# Fitting a minibinder to a Prevotella DUF6108 protein

The target is a DUF6108 family protein from Prevotella, possibly a single domain of it: MANAQEGLAVNNIFQQYGHSKGCKMVVMKNTKLRGFHLIIYKSLTYPDKYAADINTHLKTDRRAAKKIREVIDNGSIASGYYMMPPHANGINRYVLFSHTSKGKGAVIYIEDELSPEDIMTICYTKRGW

The starting design is a 63-residue minibinder: DLIRRLYALLPRIKNRHLRRDLRMTVDVLEEYRRENGGGGSDDSENVDKYLRSIIDFIEDDVQ

Here is the predicted structure of the unmutated complex.
């Protein structure tokens, strides 16, 4: 089994919280999203009580990331969309997250071979048809 | 149908960023189900568990 998440703290989020009470994780491999092929799509929803630890892991990965989009609300990040350094084999890696003022949130991790333009289309398409 | 219920509930999420991210995940699962329609029992049950949990997640936030 190849480990595609080398050096990313977000991998710890999915490993630690993927089966925790109040969290729900989905992992899809070789899947499509809005017409585009993705190698990996992971999503985790989490309750407020895990937000501080999850945000710590996200901040770690954020330091090395290219910030595609960030939304700041009252001095804290409400939404993030980050391109991580590519995998050693050239596969692109992205982390998205969002959370409410109450601390509930979602973390999404994507691996693909798409261009930055294509991944932007996926993430900001208004809806599937 | 859990996916149809989710698409009806997603607009009720107040935080637009969370709504967008959850919508993406529902889109992925809807595509998976459409392409694998009704065949796989274990994968279908796991997807249903996730969909039910997201419904609960949204309904807690709306109330």
């Amino acid at each position: 089994m190849a480990n595609a998440q080398e050096g990313l703290a977000v991998n710890n989020i999915f490993q630690q919280y993927g089966h925790s009470k109040g969290c729900k994780m989905v992992v899809m491999k070789n899947t499509k999203l809005r017409g585009f092929h993705l190698i990996i799509y992971k999503s985790l929803t989490y309750p407020d009580k895990y937000a501080a630890d999850i945000n710590t892991h996200l901040k770690t990965d954020r330091r090395a990331a290219k910030k595609i989009r960030e939304v700041i609300d009252n001095g804290s990040i409400a939404s993030g969309y980050y391109m991580m350094p590519p995998h050693a084999n050239g596969i692109n890696r992205y982390v998205l997250f969002s959370h409410t003022s109450k601390g509930k949130g979602a973390v999404i991790y994507i691996e693909d071979e798409l261009s930055p333009e294509d991944i932007m289309t996926i993430c900001y398409t208004k809806r599937g048809w | 149908d859990l996916i149809r219920r989710l698409y009806a509930l997603l607009p009720r999420i107040k935080n637009r960023h969370l709504r967008r991210d959850l919508r993406m995940t529902v889109d992925v699962l809807e595509e998976y189900r459409r392409e694998n329609g009704g065949g796989g029992s274990d994968d279908s049950e796991n997807v249903d568990k996730y969909l039910r949990s997201i419904i609960d997640f949204i309904e807690d936030d709306v109330q």

The site consists mainly of the target's strands, with a short helical stretch and nearby loops. It mixes nonpolar side chains such as Met28, Leu33 and Ile108 with polar ones such as Tyr41, Ser43 and Ser98. The binder lays its second helix across this surface, while its third helix reaches the target's Lys24, Thr45 and Lys104.

All structures and binding outcomes here are computed predictions, and none is measured. Each mutant is built on the best design so far, called the working design, and compared with it. Replacements are always in the binder, and the residues they contact belong to the target.

## Mutant 1

Problem: What happens when Asn15, in the loop before the second helix, changes to Asp?

Solution: Predicted binding stays about the same. Asn15 rests against the target's Thr100, whereas Asp only grazes His99 and Thr100. The binder also loses its His17 contact with target Val71 and its Arg20 hydrogen bond to target Ser79, apparently at little cost. The starting design stays.

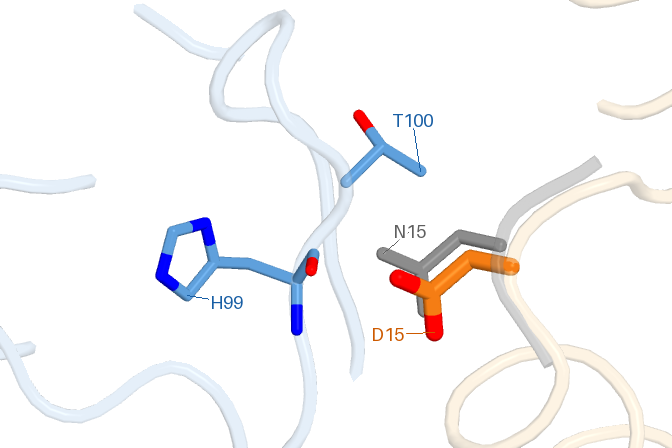
Asn15 to Asp beside His99 and Thr100, with the old side chain in gray, the new one in orange and target residues in blue. Each close-up shows one of several predicted models, with close polar atoms joined by dashes; only those that persist from model to model count as bonds in the text.

## Mutant 2

Problem: How does the second helix take Asp21 to Leu?

Solution: This replacement is predicted to stabilize the complex. Asp21 hydrogen-bonds to the target's Ser98 and touches Ile108. Leu gives up that bond but lies against Leu96, Phe97, Ser98 and Ile108. Burying a carboxylate means stripping away its water, so a hydrocarbon probably suits this largely nonpolar patch better. This becomes the working design.

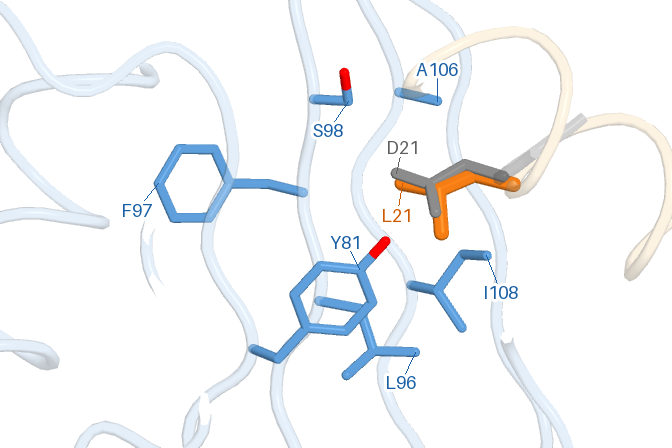
Asp21 to Leu among the target's Leu96, Phe97, Ser98 and Ile108.

## Mutant 3

Problem: What comes of His17 to Arg in the second helix, with Asp60 to Glu and Asp61 to Val in the third?

Solution: The combination is expected to help. Arg17 meets the target's Val71 and Ser79, as His does. Position 60 trades a backbone hydrogen bond with Lys104 for a salt bridge, while position 61 hardly reaches that lysine in either form. The binder's Met24 also gains contact with target Leu96. No single replacement can take the credit, and all three carry forward.

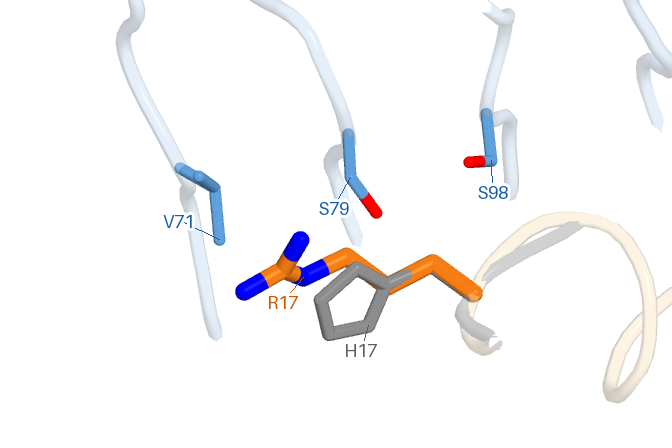
His17 to Arg near the target's Val71, Ser79 and Ser98.

## Mutant 4

Problem: What if two of those are reversed, Arg17 to His and Glu60 to Asp?

Solution: The prediction hardly moves. His17 keeps the contacts with the target's Val71 and Ser79, and Asp60 also forms a salt bridge with Lys104. This points toward Val61 as a source of the earlier gain, though its marginal contact does not explain why. The working design keeps Arg17 and Glu60.

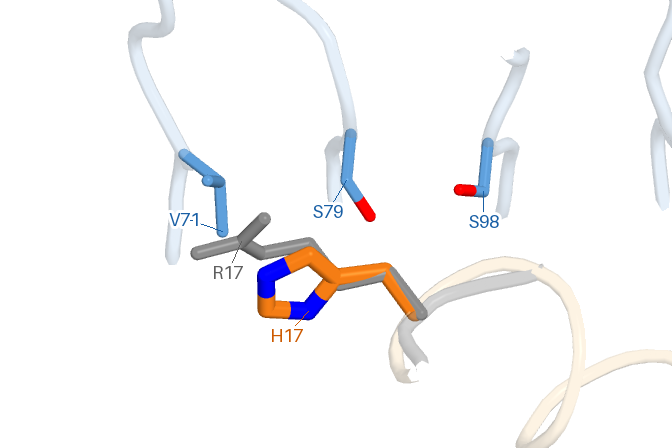
Arg17 to His near the target's Val71, Ser79 and Ser98.

## Mutant 5

Problem: How does the second helix fare with Arg17 to Asn, Arg23 to Val and Thr25 to Phe?

Solution: Together they are predicted to destabilize the complex. Asn17 loses the target's Val71 but hydrogen-bonds to Arg69. Val23 still touches Arg127, without the like-charge pairing. Thr25 hydrogen-bonds to Tyr41 and Ser43, while Phe forfeits those bonds and extends toward Thr45, Ala106 and Ile108. Losing a small polar anchor is a plausible cause, though it is not tested alone. The mutant is dropped.

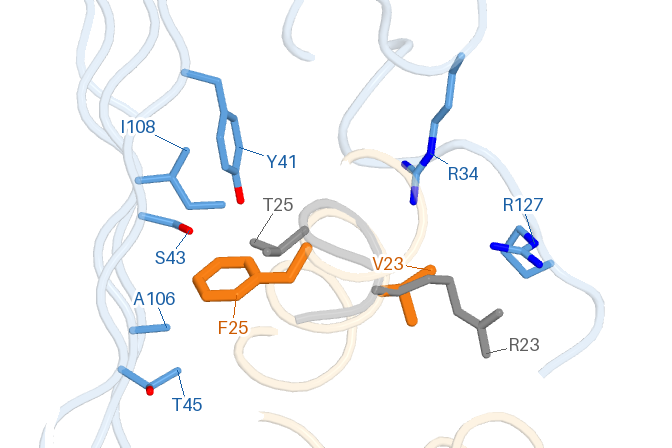
Thr25 to Phe and Arg23 to Val, with the target's Tyr41, Ser43, Thr45 and Arg127.

## Mutant 6

Problem: What do Leu21 to Val and Leu29 to Ile do in the same helix?

Solution: The pair is expected to hurt. Of the target residues around Leu21, the shorter Val retains only Ile108, while Ile29 keeps Met28 and adds Val26. The likelier cause is that Val underfills the patch, although both new side chains branch close to the backbone, which helices tend to disfavor. Both leucines stay.

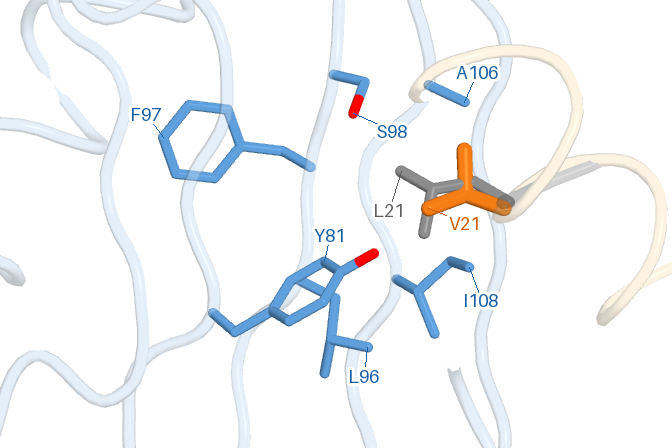
Leu21 to Val among the target's Leu96, Phe97, Ser98 and Ile108.

## Mutant 7

Problem: What follows from Glu30 to Tyr in the second helix and Ser53 to Gly in the third?

Solution: These replacements are predicted to stabilize the complex. Glu30 has no lasting partner, but Tyr settles against Trp129, the target's final residue. Gly53 largely gives up serine's contact with the target's Lys24. The new aromatic pairing is an attractive explanation, though its share is not isolated. Both join the working design.

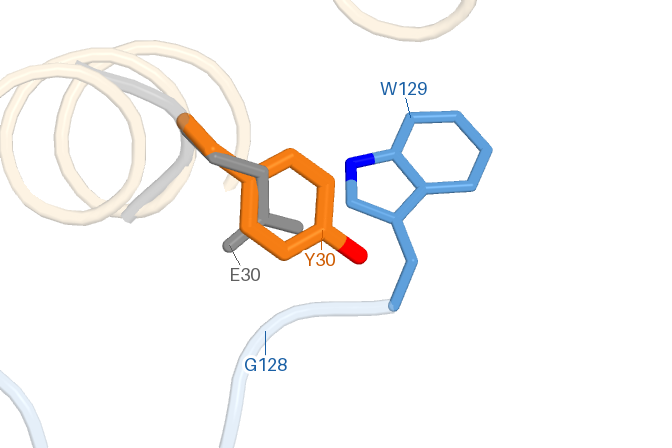
Glu30 to Tyr beside the target's Gly128 and Trp129.

## Mutant 8

Problem: What is the effect of restoring two starting residues, Arg17 to His and Leu21 to Asp?

Solution: The reversal is expected to hurt. His17 holds the same partners as Arg. Asp21 regains its hydrogen bond to the target's Ser98 but lets go of Leu96 and Phe97. Since His17 is tolerated in mutant 4, position 21 is probably responsible, in agreement with mutant 2. Neither replacement is kept.

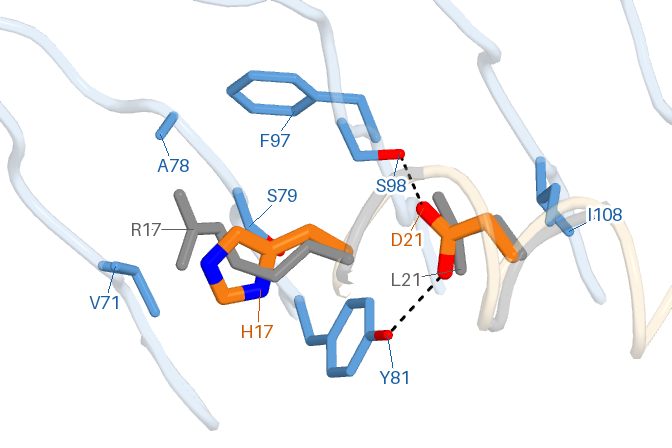
Leu21 to Asp and Arg17 to His, with the target's Val71, Ser79, Phe97, Ser98 and Ile108.

## Mutant 9

Problem: Does Leu18 to Ile, early in the second helix, make a difference?

Solution: Yes, it is predicted to destabilize the complex. Leu18 sits against the target's Gly105 and Ala106, whereas Ile shifts to Ser98 and His99. The two side chains are isomers, so shape seems to matter: leucine's more distant branch may fit better over those small residues. Leu18 remains.

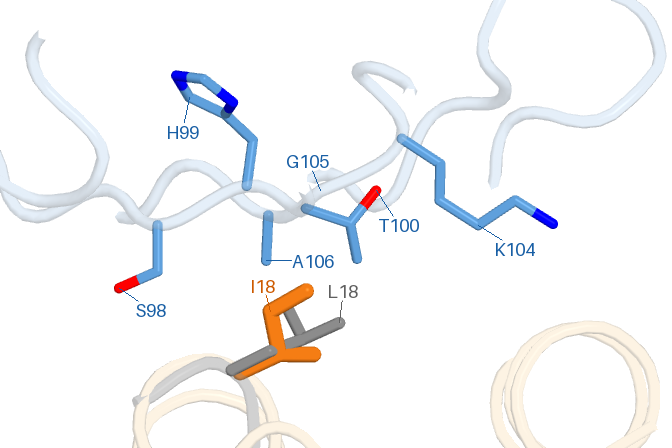
Leu18 to Ile near the target's Ser98, His99, Gly105 and Ala106.

## Mutant 10

Problem: How does the third helix respond to Lys49 to Ala and Tyr50 to Asp?

Solution: The predicted stability of the complex is essentially unchanged. Position 49 has little target contact either way. Tyr50 covers the target's Met25, Val26 and Met28 and hydrogen-bonds to the backbone of Val27. Asp retains only Val26 from that set, but adds a salt bridge with Lys24, which may offset the loss. The working design stands.

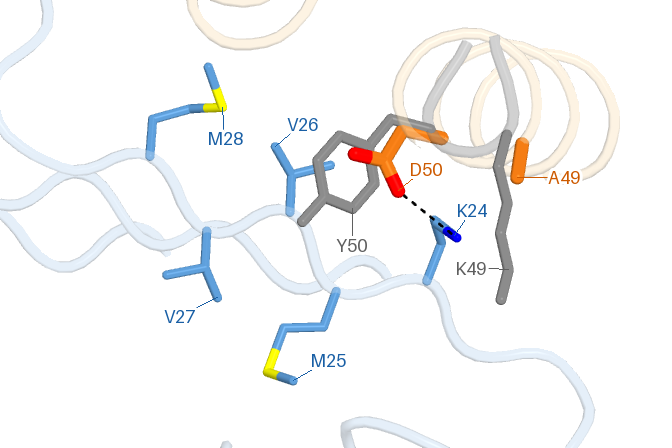
Tyr50 to Asp and Lys49 to Ala beside the target strand from Lys24 to Met28.

## Mutant 11

Problem: What about Glu31 to Asn in the second helix, with Asp48 to Arg and Tyr50 to Asp in the third?

Solution: This set is expected neither to help nor to hurt. At position 31, a hydrogen bond to the target's backbone moves from Arg34 to Lys32. Position 48 has no persistent partner with either charge, and Asp50 again pairs with the target's Lys24. Each lost polar bond seems to find a substitute. Nothing carries forward.

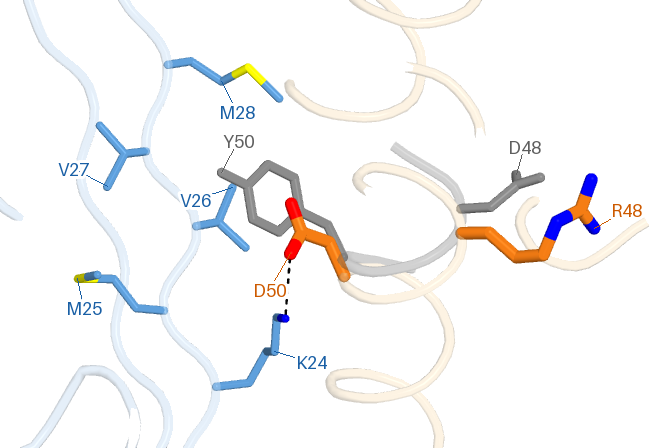
Tyr50 to Asp and Asp48 to Arg, with target residues Lys24 to Met28.

## Mutant 12

Problem: What results from Ile3 to Leu in the first helix, plus Met24 to Leu and Leu29 to Asn in the second?

Solution: The trio is predicted to destabilize the complex. Position 3 loses a faint contact with the target's Trp129. Leu24 keeps Leu33 and Cys123 but exchanges Leu96 for Ile108 and Ile122. Polar Asn29 only brushes Met28, which Leu29 rests against. Poorer nonpolar packing may be the cost, but the blame cannot be divided. All three are discarded.

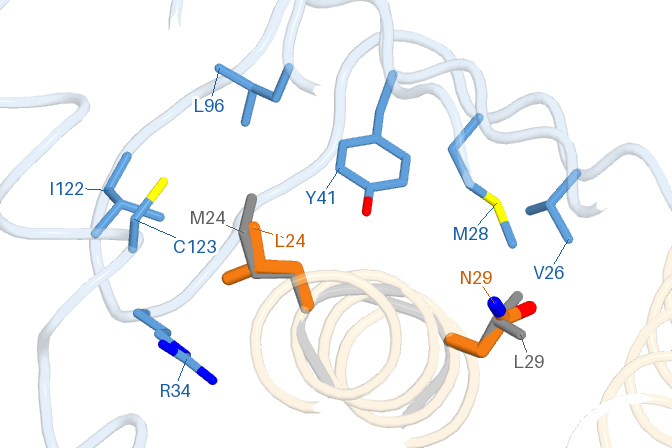
Met24 to Leu and Leu29 to Asn, with the target's Val26, Met28, Leu96, Ile122 and Cys123.

## Mutant 13

Problem: What do Asp48 to Arg and Tyr50 to Asp do with Glu31 left in place?

Solution: Predicted binding holds level. Position 48 still has no regular target contact, and Asp50 swaps much of tyrosine's strand coverage for the salt bridge with the target's Lys24. The similarity to mutant 11 suggests that Asn31 matters little there. The working design is retained.

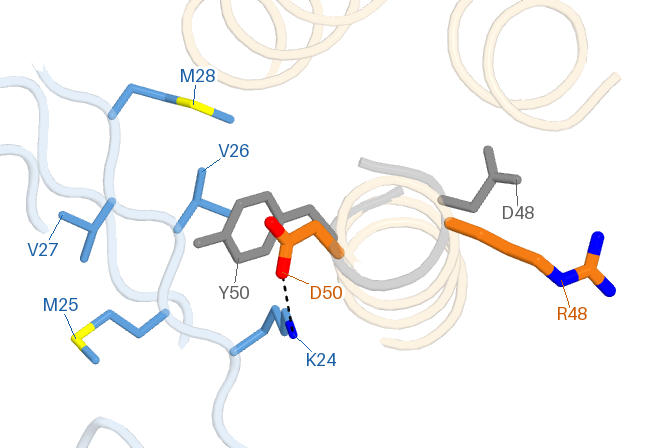
Tyr50 to Asp and Asp48 to Arg near the target's Lys24, Val26 and Met28.

## Mutant 14

Problem: What happens with Met24 to Asn in the middle of the second helix?

Solution: The replacement is expected to hurt. Met24 reaches the target's Leu33, Leu96 and Cys123. Asn stays by Cys123 and hydrogen-bonds to its backbone and to Arg34, but loses both leucines. The new bonds apparently cannot repay the loss of a long, flexible, nonpolar side chain. Met24 stays.

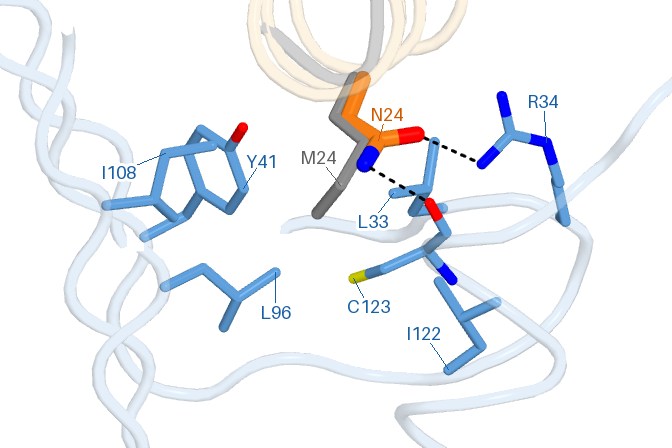
Met24 to Asn among the target's Leu33, Arg34, Leu96 and Cys123.

## Mutant 15

Problem: How does Ile3 to Thr combine with Tyr50 to Asp?

Solution: No clear change in binding is predicted. Thr3 loses isoleucine's glancing contact with the target's Trp129, and Asp50 makes its usual salt bridge with Lys24. Position 3 appears peripheral, which shifts suspicion in mutant 12 toward positions 24 and 29. The pair is not adopted.

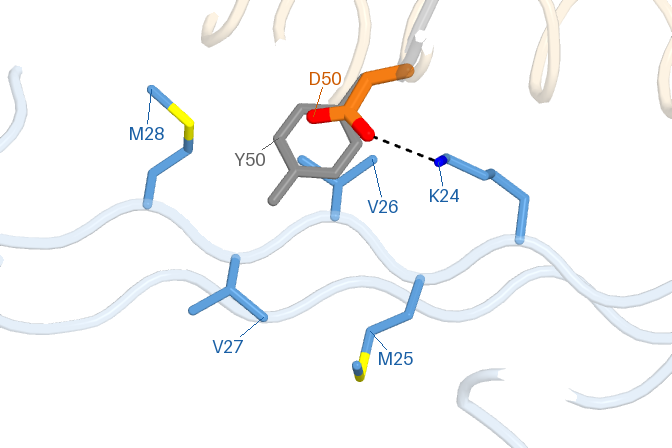
Tyr50 to Asp alongside target residues Lys24 to Met28.

## Mutant 16

Problem: What does Tyr50 to Asp do alone?

Solution: It leaves predicted stability about where it is. The contacts with the target's Met25 and Met28 and the bond to Val27 disappear, and the Lys24 salt bridge forms. With no other replacement involved, this suggests the two ways of engaging the strand are comparable. Tyr50 is kept.

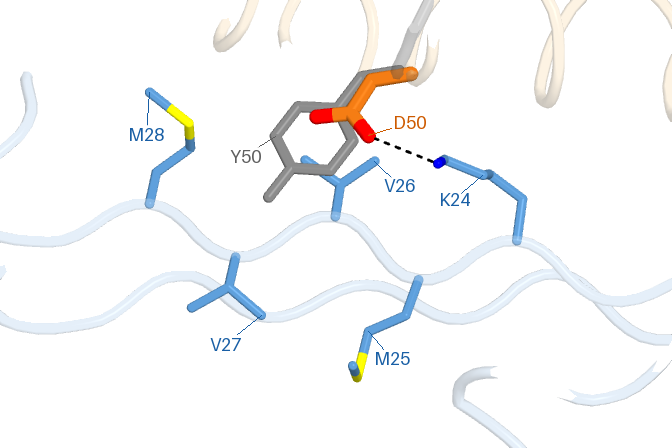
Tyr50 to Asp with the target's Lys24, Met25, Val26, Val27 and Met28.

## What this target wants

The best design overall is mutant 7: DLIRRLYALLPRIKNRRLRRLLRMTVDVLYEYRRENGGGGSDDSENVDKYLRGIIDFIEEVVQ

It carries Arg17, Leu21, Tyr30, Gly53, Glu60 and Val61. Its modelled interface is confident, and it is predicted to bind far better than the starting design.

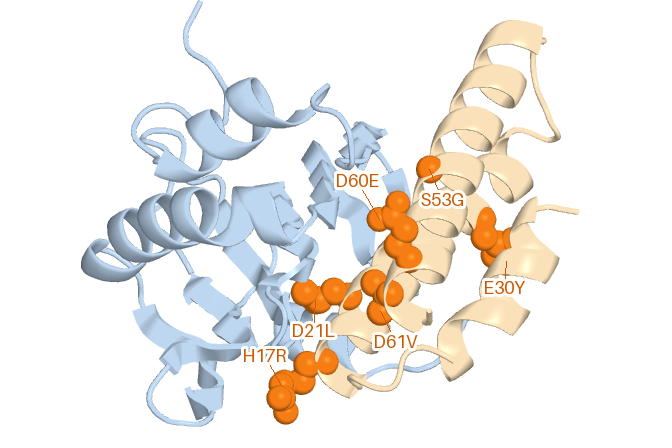
The final complex, with the target in pale blue, the binder in pale orange and side chains that differ from the start as orange spheres.

The predictions favor a second helix with well-fitted nonpolar side chains: Leu18 over the target's Gly105 and Ala106, Leu21 against Leu96, Phe97 and Ile108, and Met24 reaching Leu33, Leu96 and Cys123. With less direct evidence, they favor a small hydrogen-bonding Thr25 by the target's Tyr41 and Ser43, a nonpolar Leu29 on Met28, and an aromatic Tyr30 beside Trp129.

The edges look more forgiving. Binder position 17 accepts His or Arg, position 60 either acidic residue, and position 50 either Tyr along the strand or Asp paired with the target's Lys24.

The predictions argue against Ile at binder position 18, Asp at 21 and Asn at 24, and more tentatively against Val at 21, Phe at 25 and Asn at 29. At positions 21 and 24, they favor keeping nonpolar contact over trading it for hydrogen bonds.